# Mutating a nanobody against a pentapeptide repeat protein

The target is a pentapeptide repeat-containing protein from Lysinibacillus xylanilyticus: MFGFEDVFYDEEPYLSNQLITNTSRENDSIDGLIVSKILFQKVSLIHSNFNKIDMTDVIFENCDLSNSTFNEGIIHRVTFKNSKLVRC

The starting nanobody, numbered sequentially along its chain: QVQLVESGGGLVQAGGSLRLSCAASGFTSSILRMAWYRQAPGKEREWVAAITVRLDYARYADSVKGRFTISRDNAKNTVYLQMNSLKPEDTAVYYCNVPTLTPDLELRSYWGQGTQVTVSA

Structure prediction before any mutation:
Amino acid sequence: MFGFEDVFYDEEPYLSNQLITNTSRENDSIDGLIVSKILFQKVSLIHSNFNKIDMTDVIFENCDLSNSTFNEGIIHRVTFKNSKLVRC
Amino acid sequence: QVQLVESGGGLVQAGGSLRLSCAASGFTSSILRMAWYRQAPGKEREWVAAITVRLDYARYADSVKGRFTISRDNAKNTVYLQMNSLKPEDTAVYYCNVPTLTPDLELRSYWGQGTQVTVSA
Repeated sequence: MFGFEDVFYDEEPYLSNQLITNTSRENDSIDGLIVSKILFQKVSLIHSNFNKIDMTDVIFENCDLSNSTFNEGIIHRVTFKNSKLVRC
Repeated sequence: QVQLVESGGGLVQAGGSLRLSCAASGFTSSILRMAWYRQAPGKEREWVAAITVRLDYARYADSVKGRFTISRDNAKNTVYLQMNSLKPEDTAVYYCNVPTLTPDLELRSYWGQGTQVTVSA
């Protein structure tokens, strides 16, 4: 069973139907990530590159995504609550 | 019934080309990504290439970059692998792979039967 940390090493990264909490990562790069029906709470993903990300039905609550990029992706029904998005 | 049917394998001399196809049928959920894997005798199955459906974004294993091209036909749920500049090291059974979400939101992976590619020196 693979969770959130596994996607950073997966050739076919996919996250679905999960609550992801209390984790921090920086200076990551991930290509072609598909995210569906995820709640991120108290998550930090800073200085990171999410190239060609496909996000649908995602909530970021109390998260920090500052200095991260979401190049040429799909952002659909994504909600940010009390979250930092500086220099995104 | 979900079905993945690969075709296009065969015997080719080194430096030659082949084009593989995988036709997907029977899926009730949206297909989000289609992929090719391969397995040589005595080796573990390895990822070769994948393409995301909504973005048409292709990614490749380092060993095939610049030589292989993955593409798809949106209307037919068919994925292709164009293999150029083939080497004996590319000899393997090539498998089509399609992950999908079940109605219970579980990720489920479907595999074809495989098609043999043999590259002679």

All structures and outcomes here come from computational prediction, not from experiment.

1. The first variant combines L to V at position 32 and R to Y at 33, both in CDR1, with R to S at 59 in CDR2. It is predicted to fall far short of the starting design. It cannot be placed reliably, so we have only the old contacts to go on. L32 rests on target Y14, while R33 and R59 hydrogen-bond to the backbone of the target's E11–P13 loop. Removing two positive charges beside that acidic loop is a plausible cause.

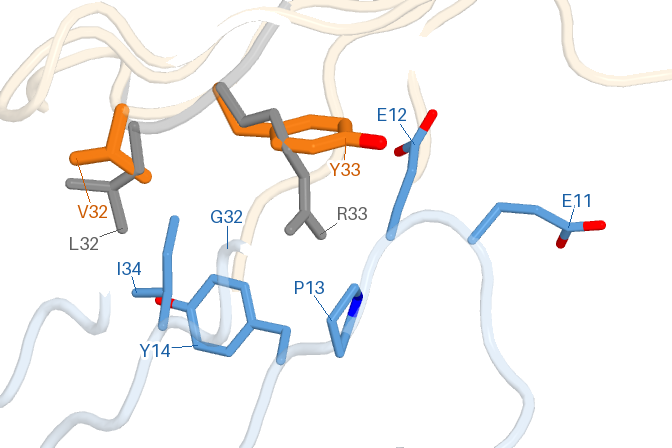
R to Y at 33 and L to V at 32, overlaid on the earlier pose near target E12, Y14 and I34, with old side chains gray, new ones orange and target residues blue. Each close-up shows one of several predicted models, with close polar atoms joined by dashes; the text follows the consensus of the predictions, so the two can differ.

2. With R to T at position 33, T to S at 52 in CDR2 and L to K at 107 in CDR3, computed affinity declines sharply. No dependable complex emerges. T52 only grazes target G32, so the likelier costs are the lost arginine and a charged lysine where leucine meets target Y14.

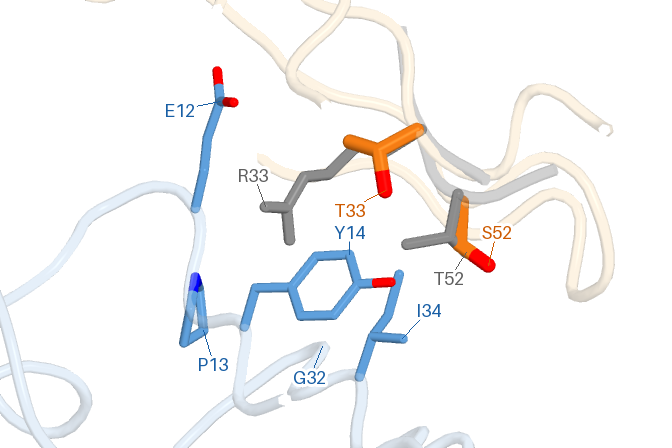
R to T at 33 and T to S at 52, overlaid on the earlier pose near target E12, G32 and I34.

3. Changing R to P at position 54 and L to H at 55 in CDR2, with L to T at 105 in CDR3, is strongly unfavorable for predicted binding. The placement is again uncertain. Binder R54 normally forms a salt bridge with target D54, hydrogen-bonds to T56 and lies against I74. L55 covers target K52 and I74, and L105 touches target N17 and K37. Any of these could matter.

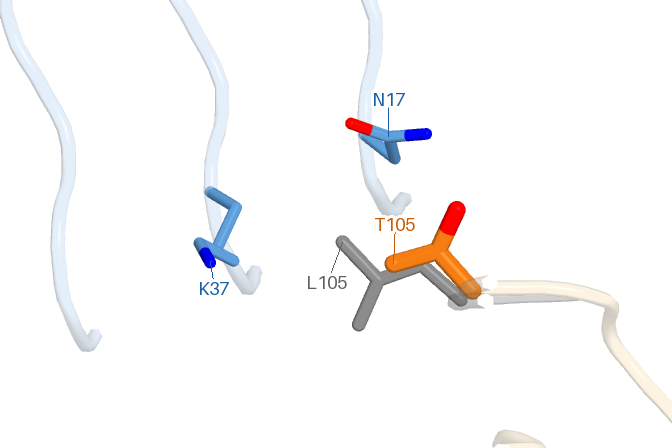
L to T at 105, overlaid on the earlier pose beside target N17 and K37.

4. As a result of R to Y at position 54 alone, much of the predicted affinity is lost. Tyrosine could in principle cover target I74 and donate a hydrogen bond, yet no reliable pose survives. I infer that the site needs arginine's reach and its charge opposite target D54.

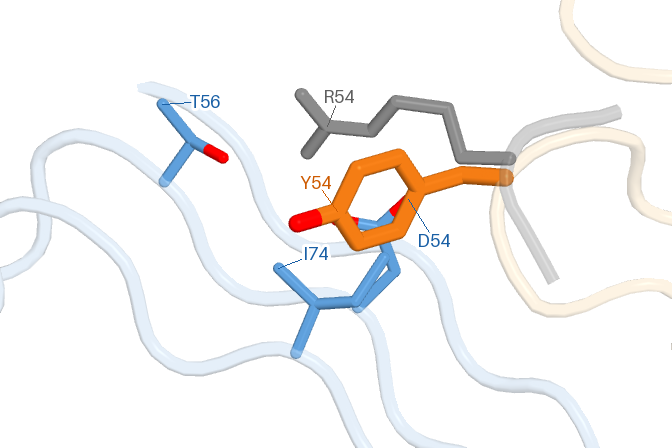
R to Y at 54, overlaid on the earlier pose beside target D54, T56 and I74.

5. Three CDR3 mutations, P to V at position 99, L to Y at 105 and E to D at 106, strengthen modelled binding. V99 settles against target Y14, whereas proline only brushed E12. Y105 stays on target K37, and D106 hydrogen-bonds to target N17, where glutamate had no steady partner. Binder L32 and L101 leave Y14, while L107 gains target L15 and S16, including a backbone hydrogen bond to S16. The loop seems to reseat as a whole, so no single mutation gets the credit. This becomes the best design so far.

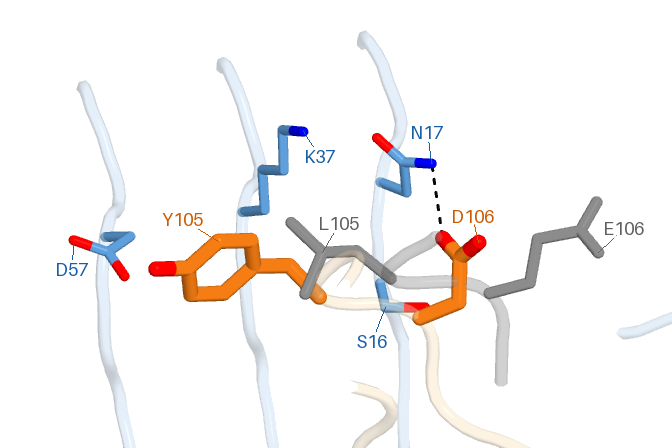
L to Y at 105 and E to D at 106 near target S16, N17, K37 and D57, with the old binder overlaid on the new pose.

6. With L to M at position 32 and R to S at 54, the binder is predicted to do far worse than the best design so far. It has no trustworthy pose. L32 now sits against target I34, a job methionine might manage, but serine cannot replace the salt bridge from R54, already implicated in variant 4.

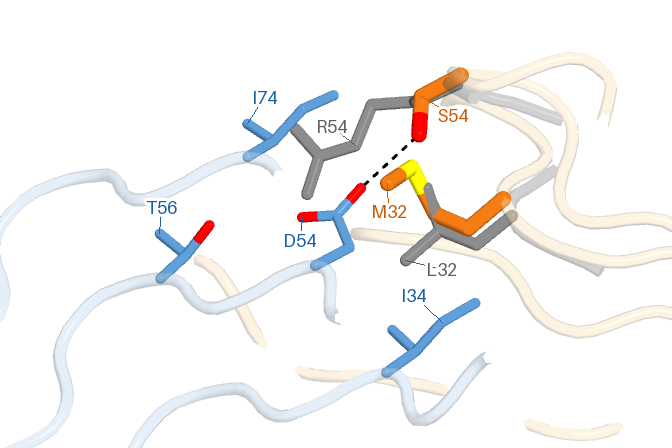
R to S at 54 and L to M at 32, with target I34, D54, T56 and I74.

7. In silico, Y to S at position 105 with S to P at 109, both in CDR3, improves affinity. S105 keeps the contact with target K37, hydrogen-bonds to target D57 and makes a backbone hydrogen bond to S36. Binder D104 gains a backbone bond to K37, L107 reaches target S36, and R33 forms a salt bridge with target E12. The smaller side chain may let CDR3 lie closer to the target strand. P109, like serine before it, hardly touches target Y14, though it could stiffen the loop. Both mutations are carried forward.

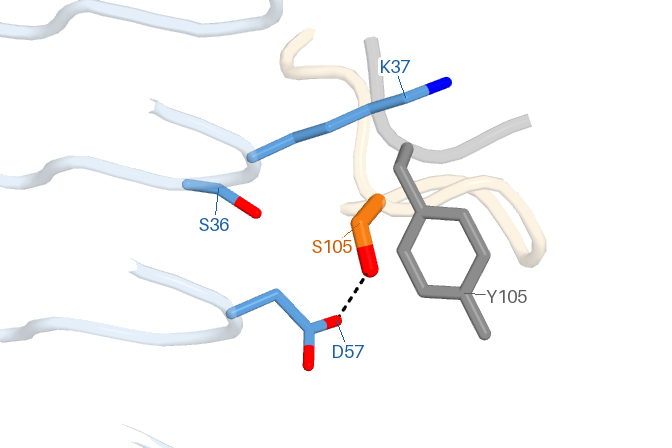
Y to S at 105, with target S36, K37 and D57.

8. Together, L to F at position 32, Y to W at 57 in CDR2 and D to R at 104 in CDR3 are strongly unfavorable for computed binding. F32 contacts target D54 instead of I34. W57 still covers target D31, G32 and K52 but lacks tyrosine's hydrogen bond to D31. R104 keeps the backbone bond to target K37, yet puts a like charge where aspartate made a salt bridge. These costs cannot be separated.

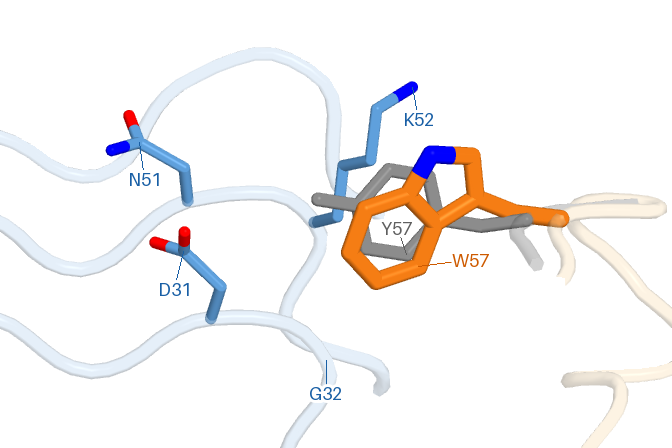
Y to W at 57, with target D31, G32, N51 and K52.

9. As a result of three reversions, S to Y at position 105, D to E at 106 and P to S at 109, predicted affinity drops steeply. Y105 still hydrogen-bonds to target D57, but its backbone bonds to S16 instead of S36. E106 loses the contact with target N17, and S109 has no steady partner. The backbone bonds from binder D104 and L107 disappear too, suggesting that the way CDR3 sits matters more than the bond to D57.

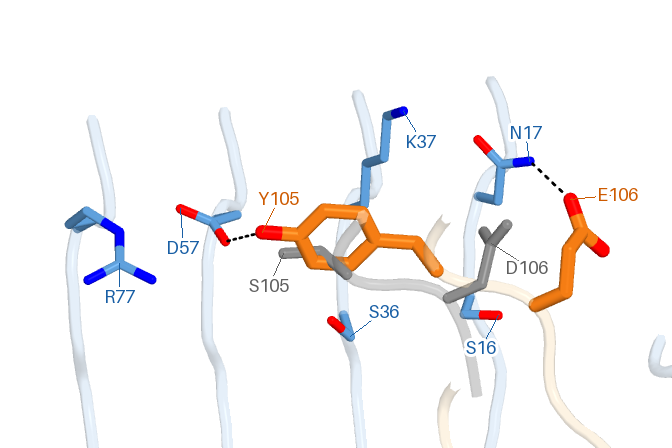
S to Y at 105 and D to E at 106, with target S16, N17, S36, K37 and D57.

10. A to P at position 58, in CDR2, strengthens predicted binding. Neither residue makes steady contact with the target. Next door, binder R59 gains contacts with target E12 and G32, while R33 shifts its packing from E12 to Y14. Proline may steady the backbone between binder Y57 and R59, although the contacts do not establish this. It is now the best design so far.

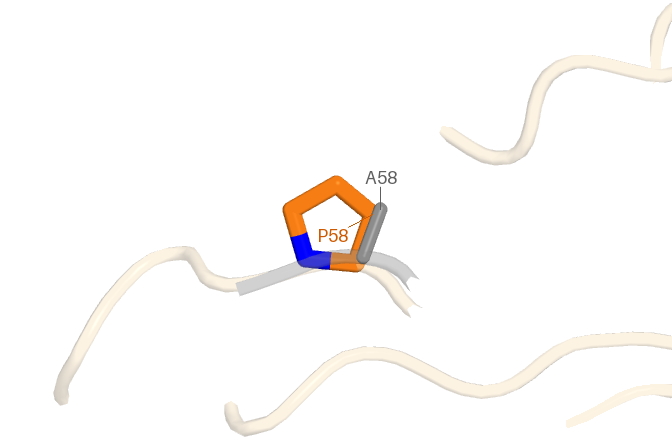
A to P at 58, with no target residue close enough to be drawn.

11. With L to G at position 107, the binder is expected to underperform the best design so far. Leucine nestles among target Y14, S16, I34, V35 and S36, whereas glycine only skims M1 and Y14. The backbone bonds from binder positions 104, 105 and 107 are all lost, so the leucine probably both fills a largely hydrophobic patch and holds CDR3 in place.

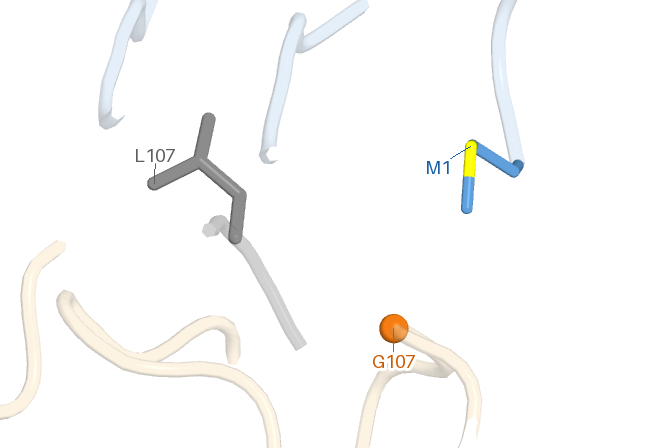
L to G at 107 near target M1, with the old binder overlaid on the new pose.

12. For R to Q at position 33 with S to L at 105, modelled affinity declines heavily. No pose is dependable. Glutamine cannot form the salt bridge with target E12, and leucine has no hydroxyl to offer target D57. The starting design tolerates L105, which makes me suspect position 33 more.

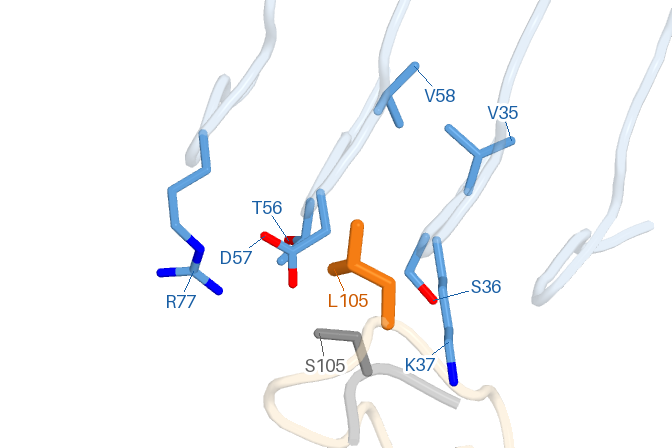
S to L at 105, overlaid on the earlier pose near target S36, K37 and D57.

13. Combining R to Q at position 33 with L to E at 101 and S to D at 105, both in CDR3, is highly unfavorable for predicted binding. The pose is again unresolved. L101 only grazes target S36 and T56, so it has few contacts to lose. Besides removing the arginine, though, this variant adds two negative charges, and D105 could be repelled by target D57.

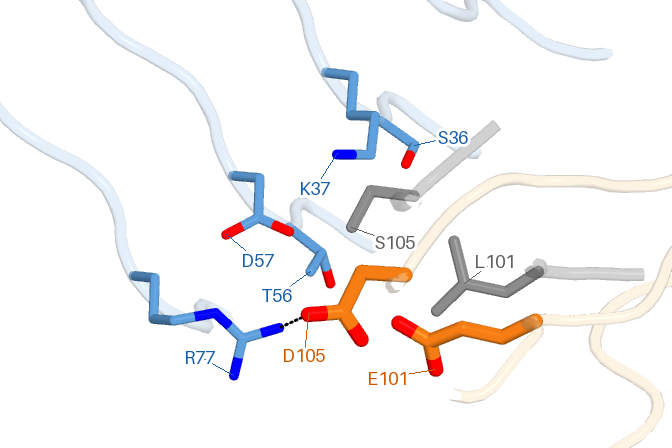
S to D at 105 and L to E at 101, with target S36, K37, T56 and D57.

14. As a result of R to S at position 54 and D to V at 104, a large share of computed affinity is lost. There is no reliable placement. D104 now holds target K37 through a backbone bond, which valine could in principle keep. The missing R54 is the likelier cause, since every variant without it loses its pose.

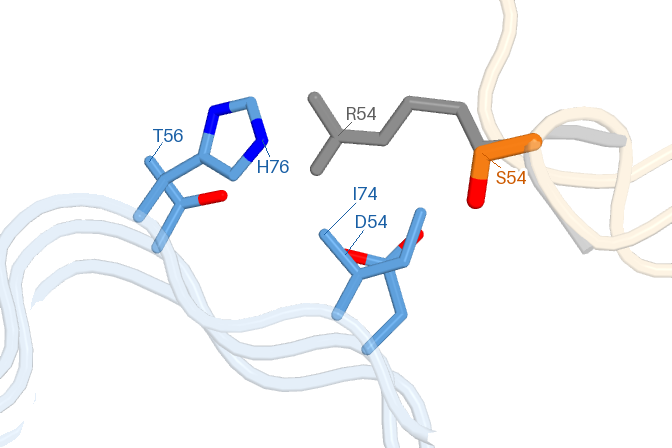
R to S at 54, overlaid on the earlier pose near target D54, T56, I74 and H76.

15. R to S at position 59 with D to K at 104 greatly weakens predicted binding. R59 forms a salt bridge with target E12 and lies across D31 and G32, but serine makes no steady contact. Binder W47 and A50 also slip off E12, and R33 loses its bond to that residue's backbone, although framework Y37 gains a contact there. K104 keeps its backbone bond to target K37, but the like charges may add a penalty.

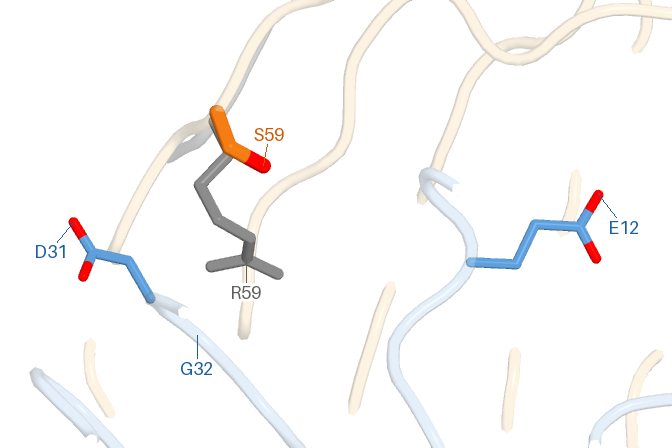
R to S at 59, with target E12, D31 and G32.

16. With R to F at position 59 and D to E at 104, the binder is predicted to trail the best design so far. F59 covers target D31, G32 and K52 but gives up E12, and binder R33 again loses its bond to the E12 backbone. Binder Y37 picks up target E11 and E12, and E104 preserves the bond to target K37. The loss is milder than in variant 15, perhaps because of the ring's packing, the retained charge at 104, or both.

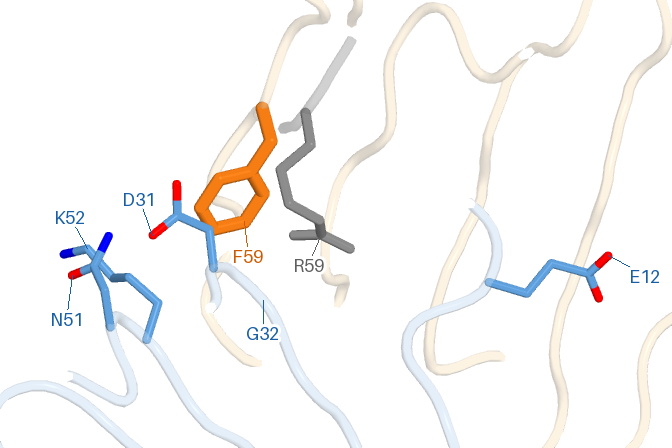
R to F at 59, with target E12, D31, G32 and K52.

17. In silico, R to Q at position 33 alone lowers affinity sharply. Arginine binds target E12 through both a salt bridge and a backbone hydrogen bond, and lies against Y14 and I34. Glutamine touches only P13. Binder W47 and A50 leave E12, T52 leaves I34, and W47 and R59 move toward P13. R33 therefore seems to set the binder's position on this loop, and its loss could by itself account for variants 12 and 13.

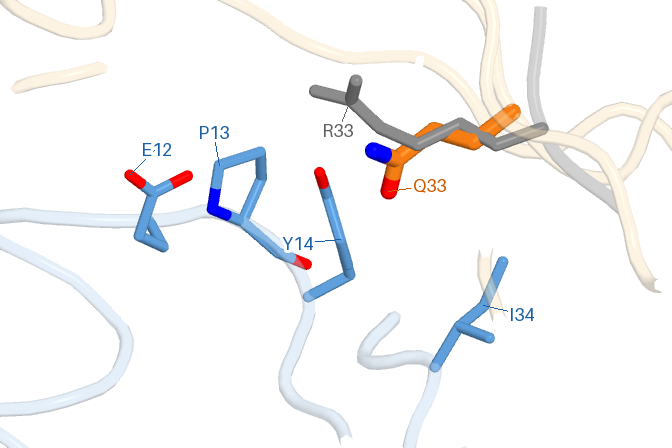
R to Q at 33, with target E12, P13, Y14 and I34.

The best design overall is variant 10, predicted to bind far better than the start and with a confidently modelled interface. It carries A to P at 58, P to V at 99, L to S at 105, E to D at 106 and S to P at 109: QVQLVESGGGLVQAGGSLRLSCAASGFTSSILRMAWYRQAPGKEREWVAAITVRLDYPRYADSVKGRFTISRDNAKNTVYLQMNSLKPEDTAVYYCNVVTLTPDSDLRPYWGQGTQVTVSA

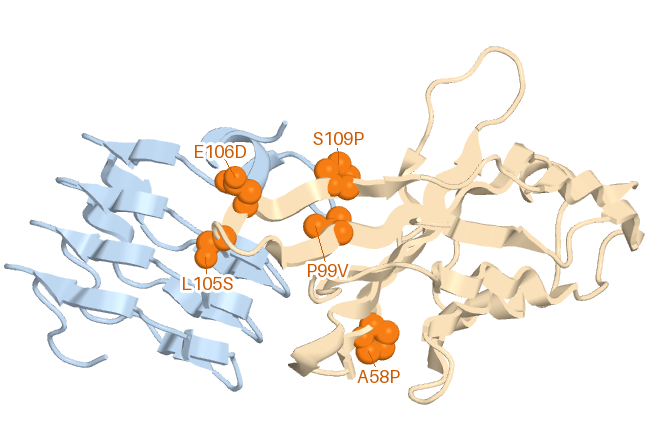
The whole final complex, with the target pale blue, the binder pale orange and the side chains that differ from the start as orange spheres.

For this target, the predictions favor arginines facing the acidic residues: binder R33 and R59 at target E12, and binder R54 at target D54. Single mutations support R33 and R54, while the case for R59 comes from combinations. Around them, binder W47 and A50 enclose E12, L55 covers target I74, and Y57 offers a hydroxyl to target D31. Proline is preferred at 58, apparently for an indirect effect.

In CDR3, they favor a hydrophobic side chain at 107 to fill the patch by target Y14 and I34. V99 against Y14, a small polar S105 beside target D57, aspartates at 104 and 106 near target K37, and P109 complete the preferred loop, though none is tested alone. The predictions argue against neutral replacements for the three arginines, glycine at 107 and changes that disturb CDR3's backbone bonds to target S16, S36 and K37. More tentatively, they disfavor a positive charge at 104 or a negative one at 105.